# Minibinder variants against an Aphanomyces HECT-type E3 ubiquitin transferase

Target sequence: MLLGYPISIEDVRYLDPTVYSSLTYIRDCDDVDDLALTFSVSVDTDVPEVELVVGGRDVGVTNANKAEYVERMVQYLMFERVAPQLQRLVQGLYDVLPQELLMPFDYKELELILCGFSEIDVGDWKRSTIVSKSLEDVVGWFWDVVEFDMTPSDRAKLLQFTTGSSRVPLQGFRGLTSHDGQLCPFALHGVPYKYGIFPKVHSCFNRIDLPIYPSRALLAEGLFALVNIQSMAFTMV

Starting binder, an 80-residue minibinder: GLFEEILSDALDLISLIKRFERTGRFSDIVKISDKEVEIVGKVLKFFKENPDASEQQRSIALQILAFTLHEAERLLKILQ

A model of the two together, with the target as the first chain:
């Protein structure tokens, strides 16, 4: 734990894989005394040695205390990786930004603004979507609604609800992946129409079960109902 | 272009913040901090290299920068 937040040696892998390897070696080493380590960290510049515990430069790392050494190194590395960086960032930005712009932001407000400026390539989306044969009479209406009735924000919400992300891969929609990172194209799967039916989303497979609507108007109503569920409240079934 | 990269990075930052809210892991703070440095660097480069950018682009870039500062300051308070 660091400042009440969970940490582990595995988190060091993100910071520096070489340091991660060294710490795992020390954790698993049976003759750690031979490494002549102390509870301190040195840099090769003018920076003073940092003690991991009071008097740490005089405390040798042994098999009895190596677990504490590894824990304190993880805590040190995580804190030192971020705290000075944030401090410099904040100090530098105060010189550039007016104080009145420092009002609290809710990231949901910014996300809505940014989604309004995102352009999803509907042509690429359409070209890269797998459509079941049962939808041959309906799919034209689907893309017509997405392209001409939906705002950029509506398209982003539809994509986010269906795939878990409002953003398109750099390769375009052909690069769309499932939760496990494998290629998983966007898909439209037809289901029988019944009065009052909604489209159903399977976000693990980037798929919409789209009713075979008898009209464009009914399809549009269904799609906008789907988009609005994400923006209003949970619907429990 | 650089403006579109800034928009993408800002959305990535929001996603990382949502992840941290869910996980509570310190490593997510590090990822947020790194993304914030990237965003600031790109926004400052954008202003420097695009003096003819539209007022809308400038406004959005400034809002992203202000949001980034707000979040960085919030994280600093957590670390103190």
């Amino acid at each position: 734990m660091l400042l009440g937040y969970p940490i582990s040696i595995e988190d060091v892998r993100y910071l520096d894989p070489t340091v991660y390897s060294s710490l795992t070696y020390i954790r698993d080493c049976d003759d750690v005394d031979d490494l002549a380590l102390t509870f301190s960290v040195s840099v090769d510049t003018d920076v003073p040695e940092v003690e991991l515990v009071v008097g740490g430069r005089d405390v040798g790392v042994t098999n009895a205390n190596k677990a504490e050494y590894v824990e304190r190194m993880v805590q040190y590395l995580m804190f030192e990786r971020v705290a000075p960086q944030l401090q410099r960032l904040v100090q530098g930005l105060y010189d550039v930004l007016p104080q009145e712009l420092l009002m609290p932001f809710d990231y949901k407000e910014l996300e809505l603004i940014l989604c309004g400026f995102s352009e999803i390539d509907v042509g690429d989306w359409k070209r890269s979507t797998i459509v079941s044969k049962s939808l041959e009479d309906v799919v034209g209406w689907f893309w017509d609604v997405v392209e001409f009735d939906m705002t950029p924000s509506d398209r982003a919400k539809l994509l986010q609800f269906t795939t878990g992300s409002s953003r398109v891969p750099l390769q375009g929609f052909r690069g769309l992946t499932s939760h496990d990172g494998q290629l998983c194209p966007f898909a439209l799967h037809g289901v029988p129409y019944k009065y009052g039916i909604f489209p159903k989303v399977h976000s693990c497979f980037n798929r919409i079960d789209l009713p075979i609507y008898p009209s464009r108007a009914l399809l549009a109503e269904g799609l906008f109902a789907l988009v609005n569920i994400q923006s209003m409240a949970f619907t429990m079934v | 272009g650089l403006f579109e990269e800034i928009l993408s990075d800002a959305l990535d930052l929001i996603s990382l913040i949502k992840r941290f809210e869910r996980t509570g892991r310190f490593s997510d703070i590090v990822k947020i901090s790194d993304k914030e440095v990237e965003i600031v660097g790109k926004v400052l480069k954008f202003f420097k290299e695009n003096p003819d950018a539209s007022e809308q682009q400038r406004s959005i870039a400034l809002q992203i920068l202000a949001f980034t500062l707000h979040e960085a300051e919030r994280l600093l308070k957590i670390l103190q």

All structures and changes in binding described here were computed, not measured.

## Helices 2 and 3

The first variant made E36K+Q63D+L69N in the starting binder, which served as the template until bettered. Binder Leu69 had nestled among target Val90, Leu93, Leu97 and Leu102, while Glu36 grazed target Leu86 and Leu89, and Gln63 grazed target Phe105 and Ile113. Together, the replacements sharply decreased the predicted affinity. No reliable binding mode emerged. Burying a polar asparagine in a hydrophobic patch was a plausible cause, but its effect could not be separated from the others.

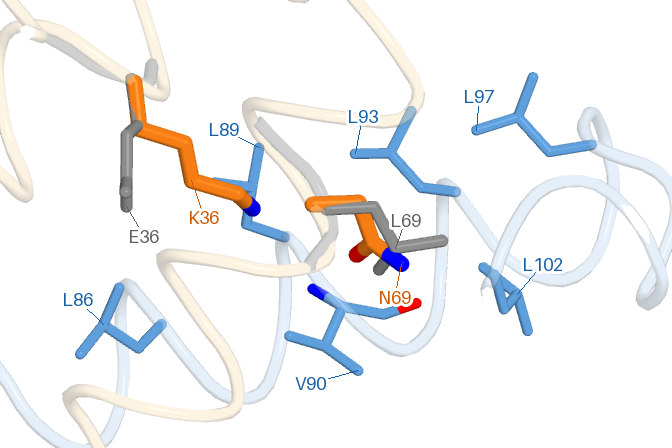
L69N and E36K laid onto the template's pose near target Leu86, Leu89, Val90, Leu93, Leu97 and Leu102, with old side chains gray, new ones orange and target residues blue. Each close-up shows one of several predicted models, with close polar atoms joined by dashes; only those that persist from model to model count as bonds in the text.

K31W replaced a helix 2 lysine that lay against target Tyr14. In summary, the prediction was a neutral change. The tryptophan leaned on target Leu15 instead, and binder Asp34 lost its hydrogen bond to Tyr14, so gains and losses may have cancelled.

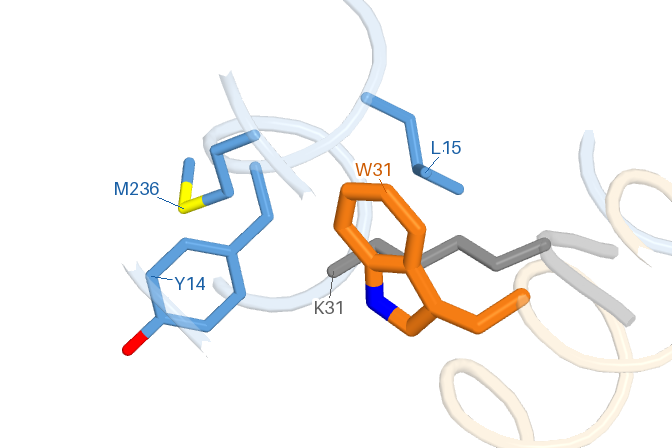
K31W with target Tyr14, Leu15 and Met236.

F67V shrank a helix 3 residue resting on target Phe105, Tyr107 and Leu110. The variant was expected to come out about level with the template. Valine kept those partners and added target Asp106, suggesting that a smaller hydrophobic side chain sufficed.

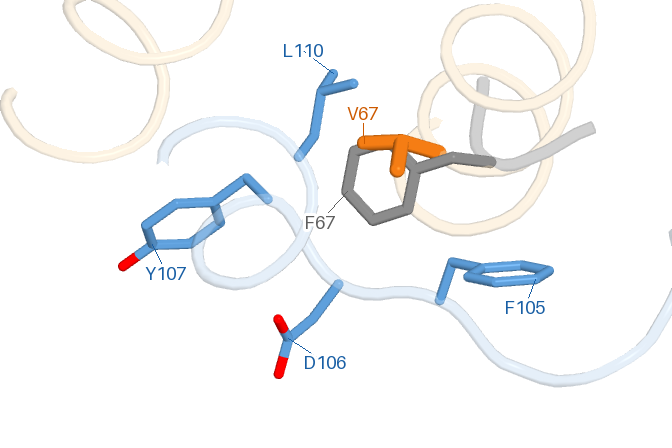
F67V with target Phe105, Asp106, Tyr107 and Leu110.

D34E lengthened a helix 2 aspartate that hydrogen-bonded to target Tyr14 and Gln85 and formed a salt bridge with target Arg81. For predicted binding, this was very harmful. Glutamate held no lasting contact with the target despite carrying the same charge. Its extra methylene probably pushed the carboxylate out of register with these polar partners.

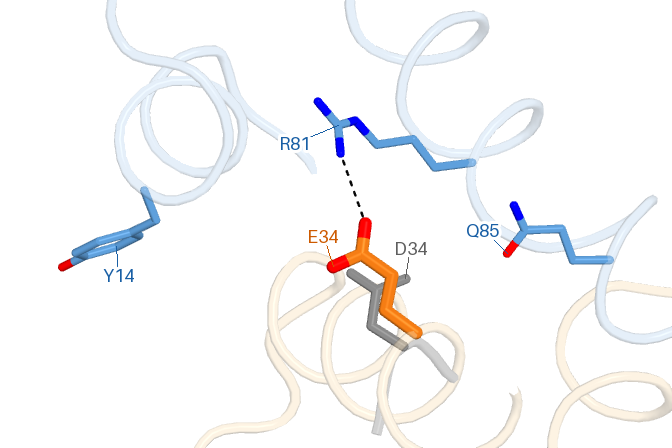
D34E with target Tyr14, Arg81 and Gln85.

F26Y+V30I+L65F altered both helices. Binder Phe26 had sat among target Leu2, Tyr5, Ile7, Met78 and Val82, with a backbone hydrogen bond to target Pro6. Val30 had touched target Tyr14, and Leu65 target Leu93 and Leu97. The variant showed greatly reduced binding in the prediction, and its placement on the target was uncertain. Every replacement added bulk, so crowding was possible, though none could be singled out.

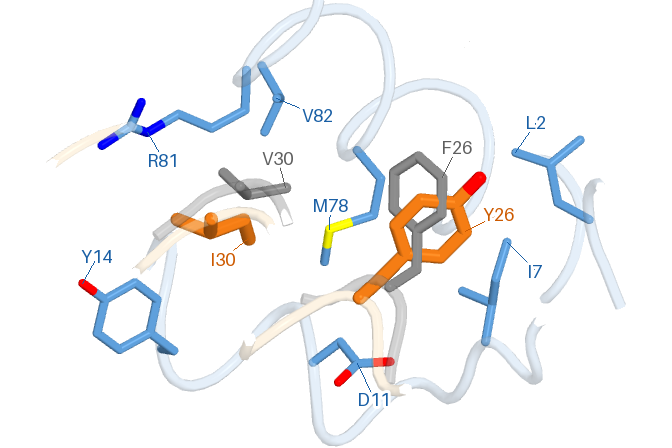
F26Y and V30I with target Leu2, Ile7, Asp11, Tyr14, Met78, Arg81 and Val82.

The binder was next altered by I29A, at a helix 2 residue that only brushed target Val82. Its modelled grip was thereby loosened. Alanine made no persistent target contact, and binder Phe26 lost both its contact with target Tyr5 and its backbone bond to target Pro6. Ile29 may have been bracing that neighbour.

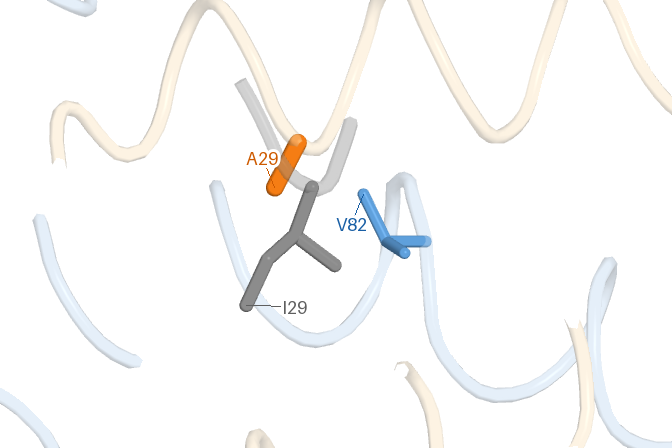
I29A with target Val82.

L65M changed the helix 3 leucine lying on target Leu93 and Leu97. It left the predicted affinity essentially unaltered. Methionine retained only Leu97, but a flexible hydrophobic chain of similar size apparently served about as well.

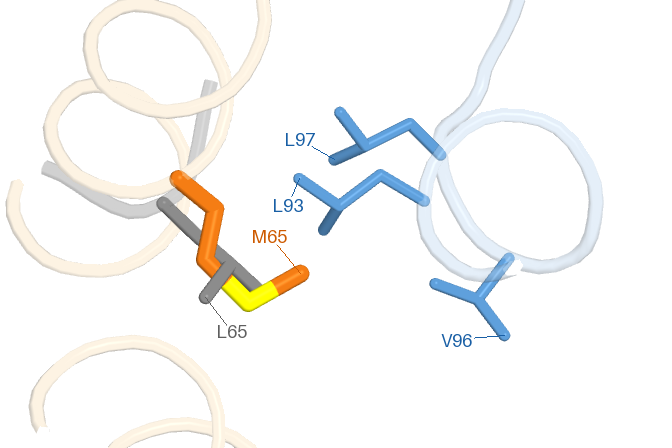
L65M with target Leu93, Val96 and Leu97.

## The Arg25 loop and its flanking surfaces

R25N+S33H+L79W began with binder Arg25, a loop residue hydrogen-bonded to target Ser8 and paired with target Asp11. On helix 2, Ser33 had bonded to target Gln85 and touched Leu86. On helix 3, Leu79 had fitted against target Leu3, Phe79, Val82 and Ala83. The computed result was a large setback, with no dependable model of the complex. Lost polar bonds or the bulk of the new rings could each have contributed.

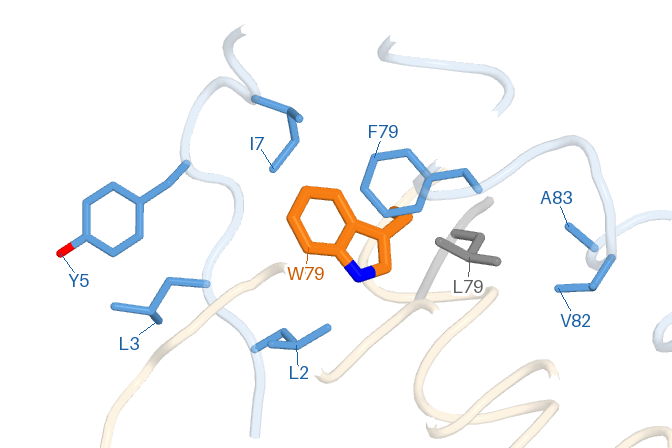
L79W with target Leu2, Leu3, Tyr5, Ile7, Phe79, Val82 and Ala83.

A10S+D34G+L69Q replaced binder Ala10, a helix 1 residue skimming target Leu114, along with Asp34 and Leu69, which had held the polar cluster at target Arg81 and the hydrophobic patch at target Leu93. The variant was expected to fall far behind the template. Ser10 still skimmed Leu114, Gly34 only grazed target Gln85, and Gln69 kept target Leu93 and Leu97 but lost Val90 and Leu102. The changes at 34 and 69 seemed the likelier causes, in line with earlier variants there.

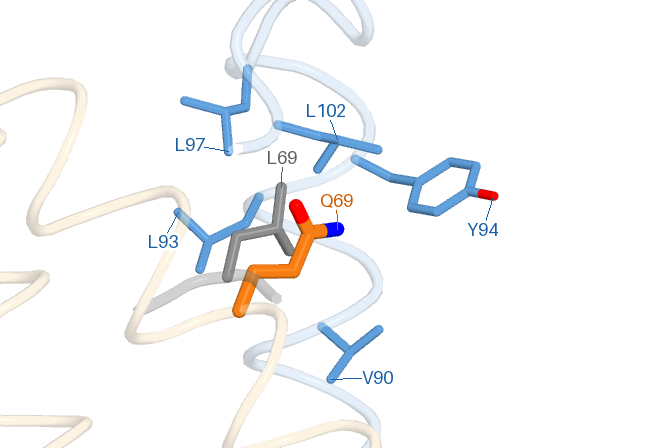
L69Q with target Val90, Leu93, Tyr94, Leu97 and Leu102.

E21K reversed the charge of a helix 1 glutamate that lay against target Tyr107 and hydrogen-bonded to it. For predicted binding, it was beneficial, and the variant became the template. Lysine made only glancing contact with Tyr107, so the contacts did not explain the gain. A positive charge may have better suited a surface bearing acidic residues such as target Glu111.

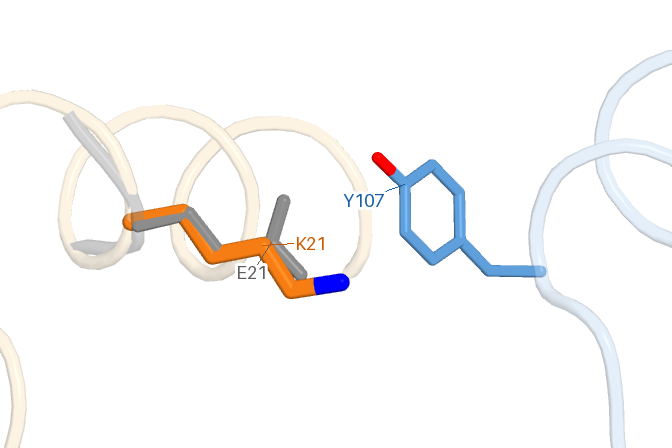
E21K with target Tyr107.

## The face along target Phe79 to Val90

L79W was then made alone on the E21K template, where binder Leu79 touched target Phe79, Val82 and Ala83. The variant showed much weaker predicted binding. Tryptophan kept these partners and reached target Leu3, but binder Phe26 lost target Tyr5 and Val82, and binder Asp34 lost its bond to target Tyr14. The large ring probably disturbed the seating of helix 2, and it might have sufficed to spoil the earlier combination too.

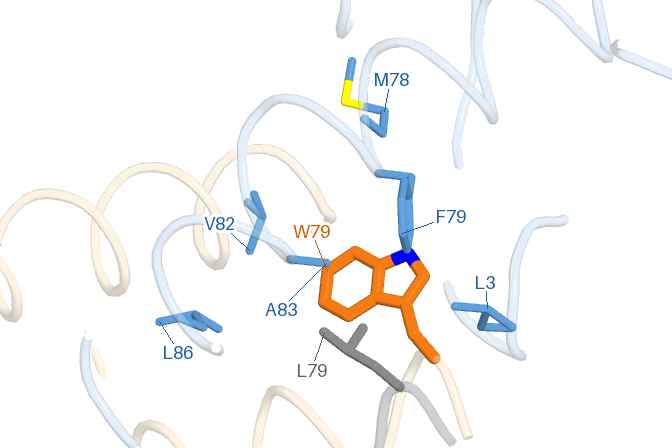
L79W with target Leu3, Met78, Phe79, Val82, Ala83 and Leu86.

A72L enlarged a helix 3 alanine in light contact with target Leu86, Leu89 and Val90. The binder's computed grip was severely loosened, and no trustworthy bound arrangement was found. Alanine's slight contacts had probably reflected a tight space with no room for leucine.

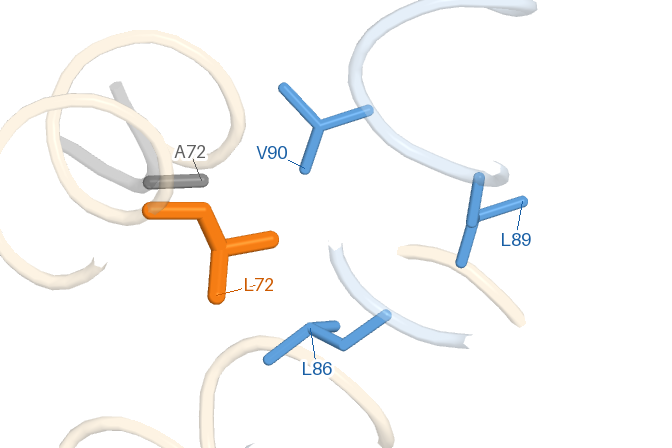
A72L with target Leu86, Leu89 and Val90.

E36V replaced the helix 2 glutamate at the fringe of target Leu86 and Leu89. The change decreased the predicted affinity. Valine settled against Leu89, but binder Val30 and Asp34 lost hold of target Tyr14, and binder Phe26 lost target Val82. Branched near the backbone and less suited to a helix, valine may have shifted these neighbours.

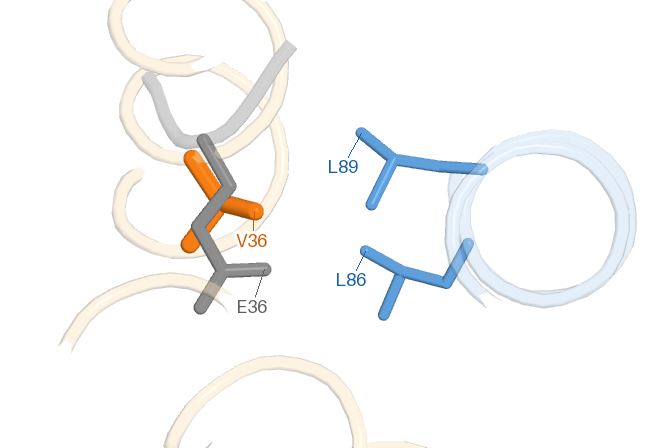
E36V with target Leu86 and Leu89.

## The face along target Leu101 to Phe117

I14F+I60M+Q63W changed helices 1 and 3. Binder Ile14 had rested on target Tyr107, Leu110 and Glu111, and Ile60 on target Phe117, while Gln63 had scarcely reached target Phe105 and Ile113. The prediction was an improvement, and this variant, retaining E21K, became the template. Phe14 kept its partners and added target Leu114, Met60 spread across target Ile113, Leu114 and Phe117, and Trp63 lay on target Leu101 and Phe105. Fuller coverage of this largely hydrophobic face probably outweighed small losses nearby, such as binder Phe67's contact with Phe105. No replacement could be credited individually.

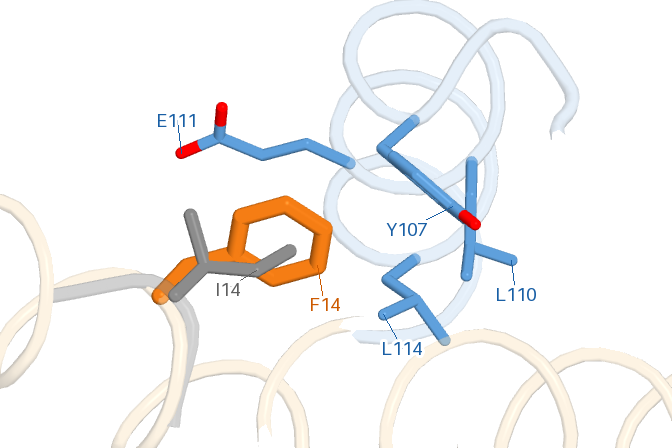
I14F with target Tyr107, Leu110, Glu111 and Leu114.

L7N+R25E+L76Y replaced binder Leu7, which lay on target Phe117 from helix 1, and Arg25, which by then only brushed target Pro6. It also replaced Leu76, set against target Leu86, Gln87 and Val90 from helix 3. The variant was expected to trail the template by a wide margin, and it could not be placed reliably on the target. Possible causes included lost hydrophobic contact at 7, repulsion between Glu25 and target Asp11, and crowding at 76.

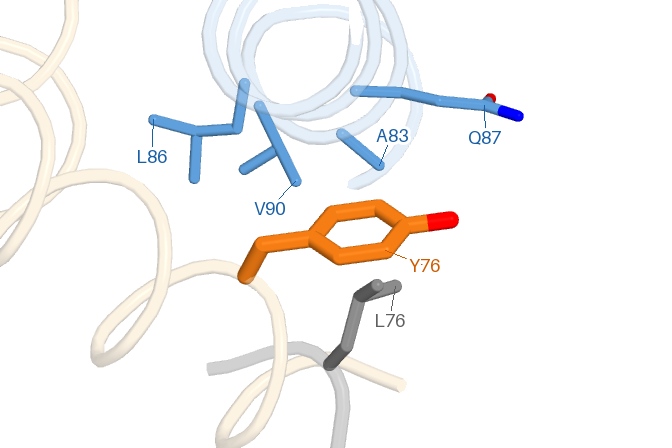
L76Y with target Ala83, Leu86, Gln87 and Val90.

## The best design and the target's preferences

The best design carried I14F+E21K+I60M+Q63W. It was predicted to bind far better than the starting binder, through a confidently modelled interface.

Final sequence: GLFEEILSDALDLFSLIKRFKRTGRFSDIVKISDKEVEIVGKVLKFFKENPDASEQQRSMALWILAFTLHEAERLLKILQ

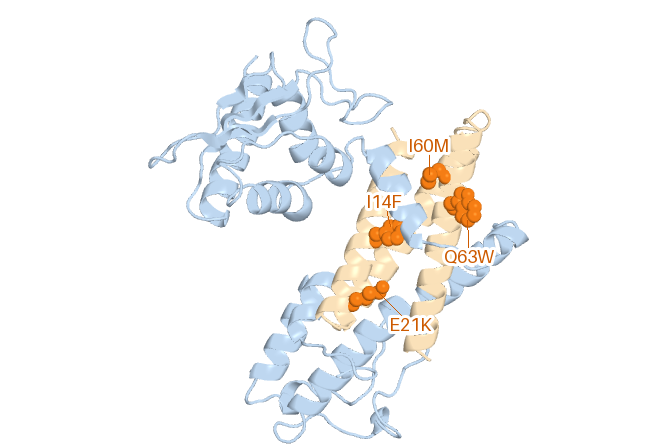
The whole final complex, with the target pale blue, the binder pale orange and the side chains that differ from the start shown as orange spheres.

The predictions favored broad hydrophobic coverage of target Leu101 to Phe117, supplied jointly by binder Phe14, Met60 and Trp63, and preferred lysine to glutamate at binder position 21. They tolerated valine at 67, methionine at 65 and tryptophan at 31, without gain.

Along target Phe79 to Val90, they favored the existing fit: a short acidic Asp34 for target Tyr14, Arg81 and Gln85, a small Ala72, and leucine rather than tryptophan at 79. Binder Ile29 and Glu36 were worth keeping despite their slight contacts. Binder Phe26, Leu69 and Leu76 also carried the modelled interface and appeared best left as they were, although they were replaced only in combinations. The changes to avoid were added bulk on this close-fitting face, a longer or missing side chain at 34 and, more tentatively, polar residues against the hydrophobic patches.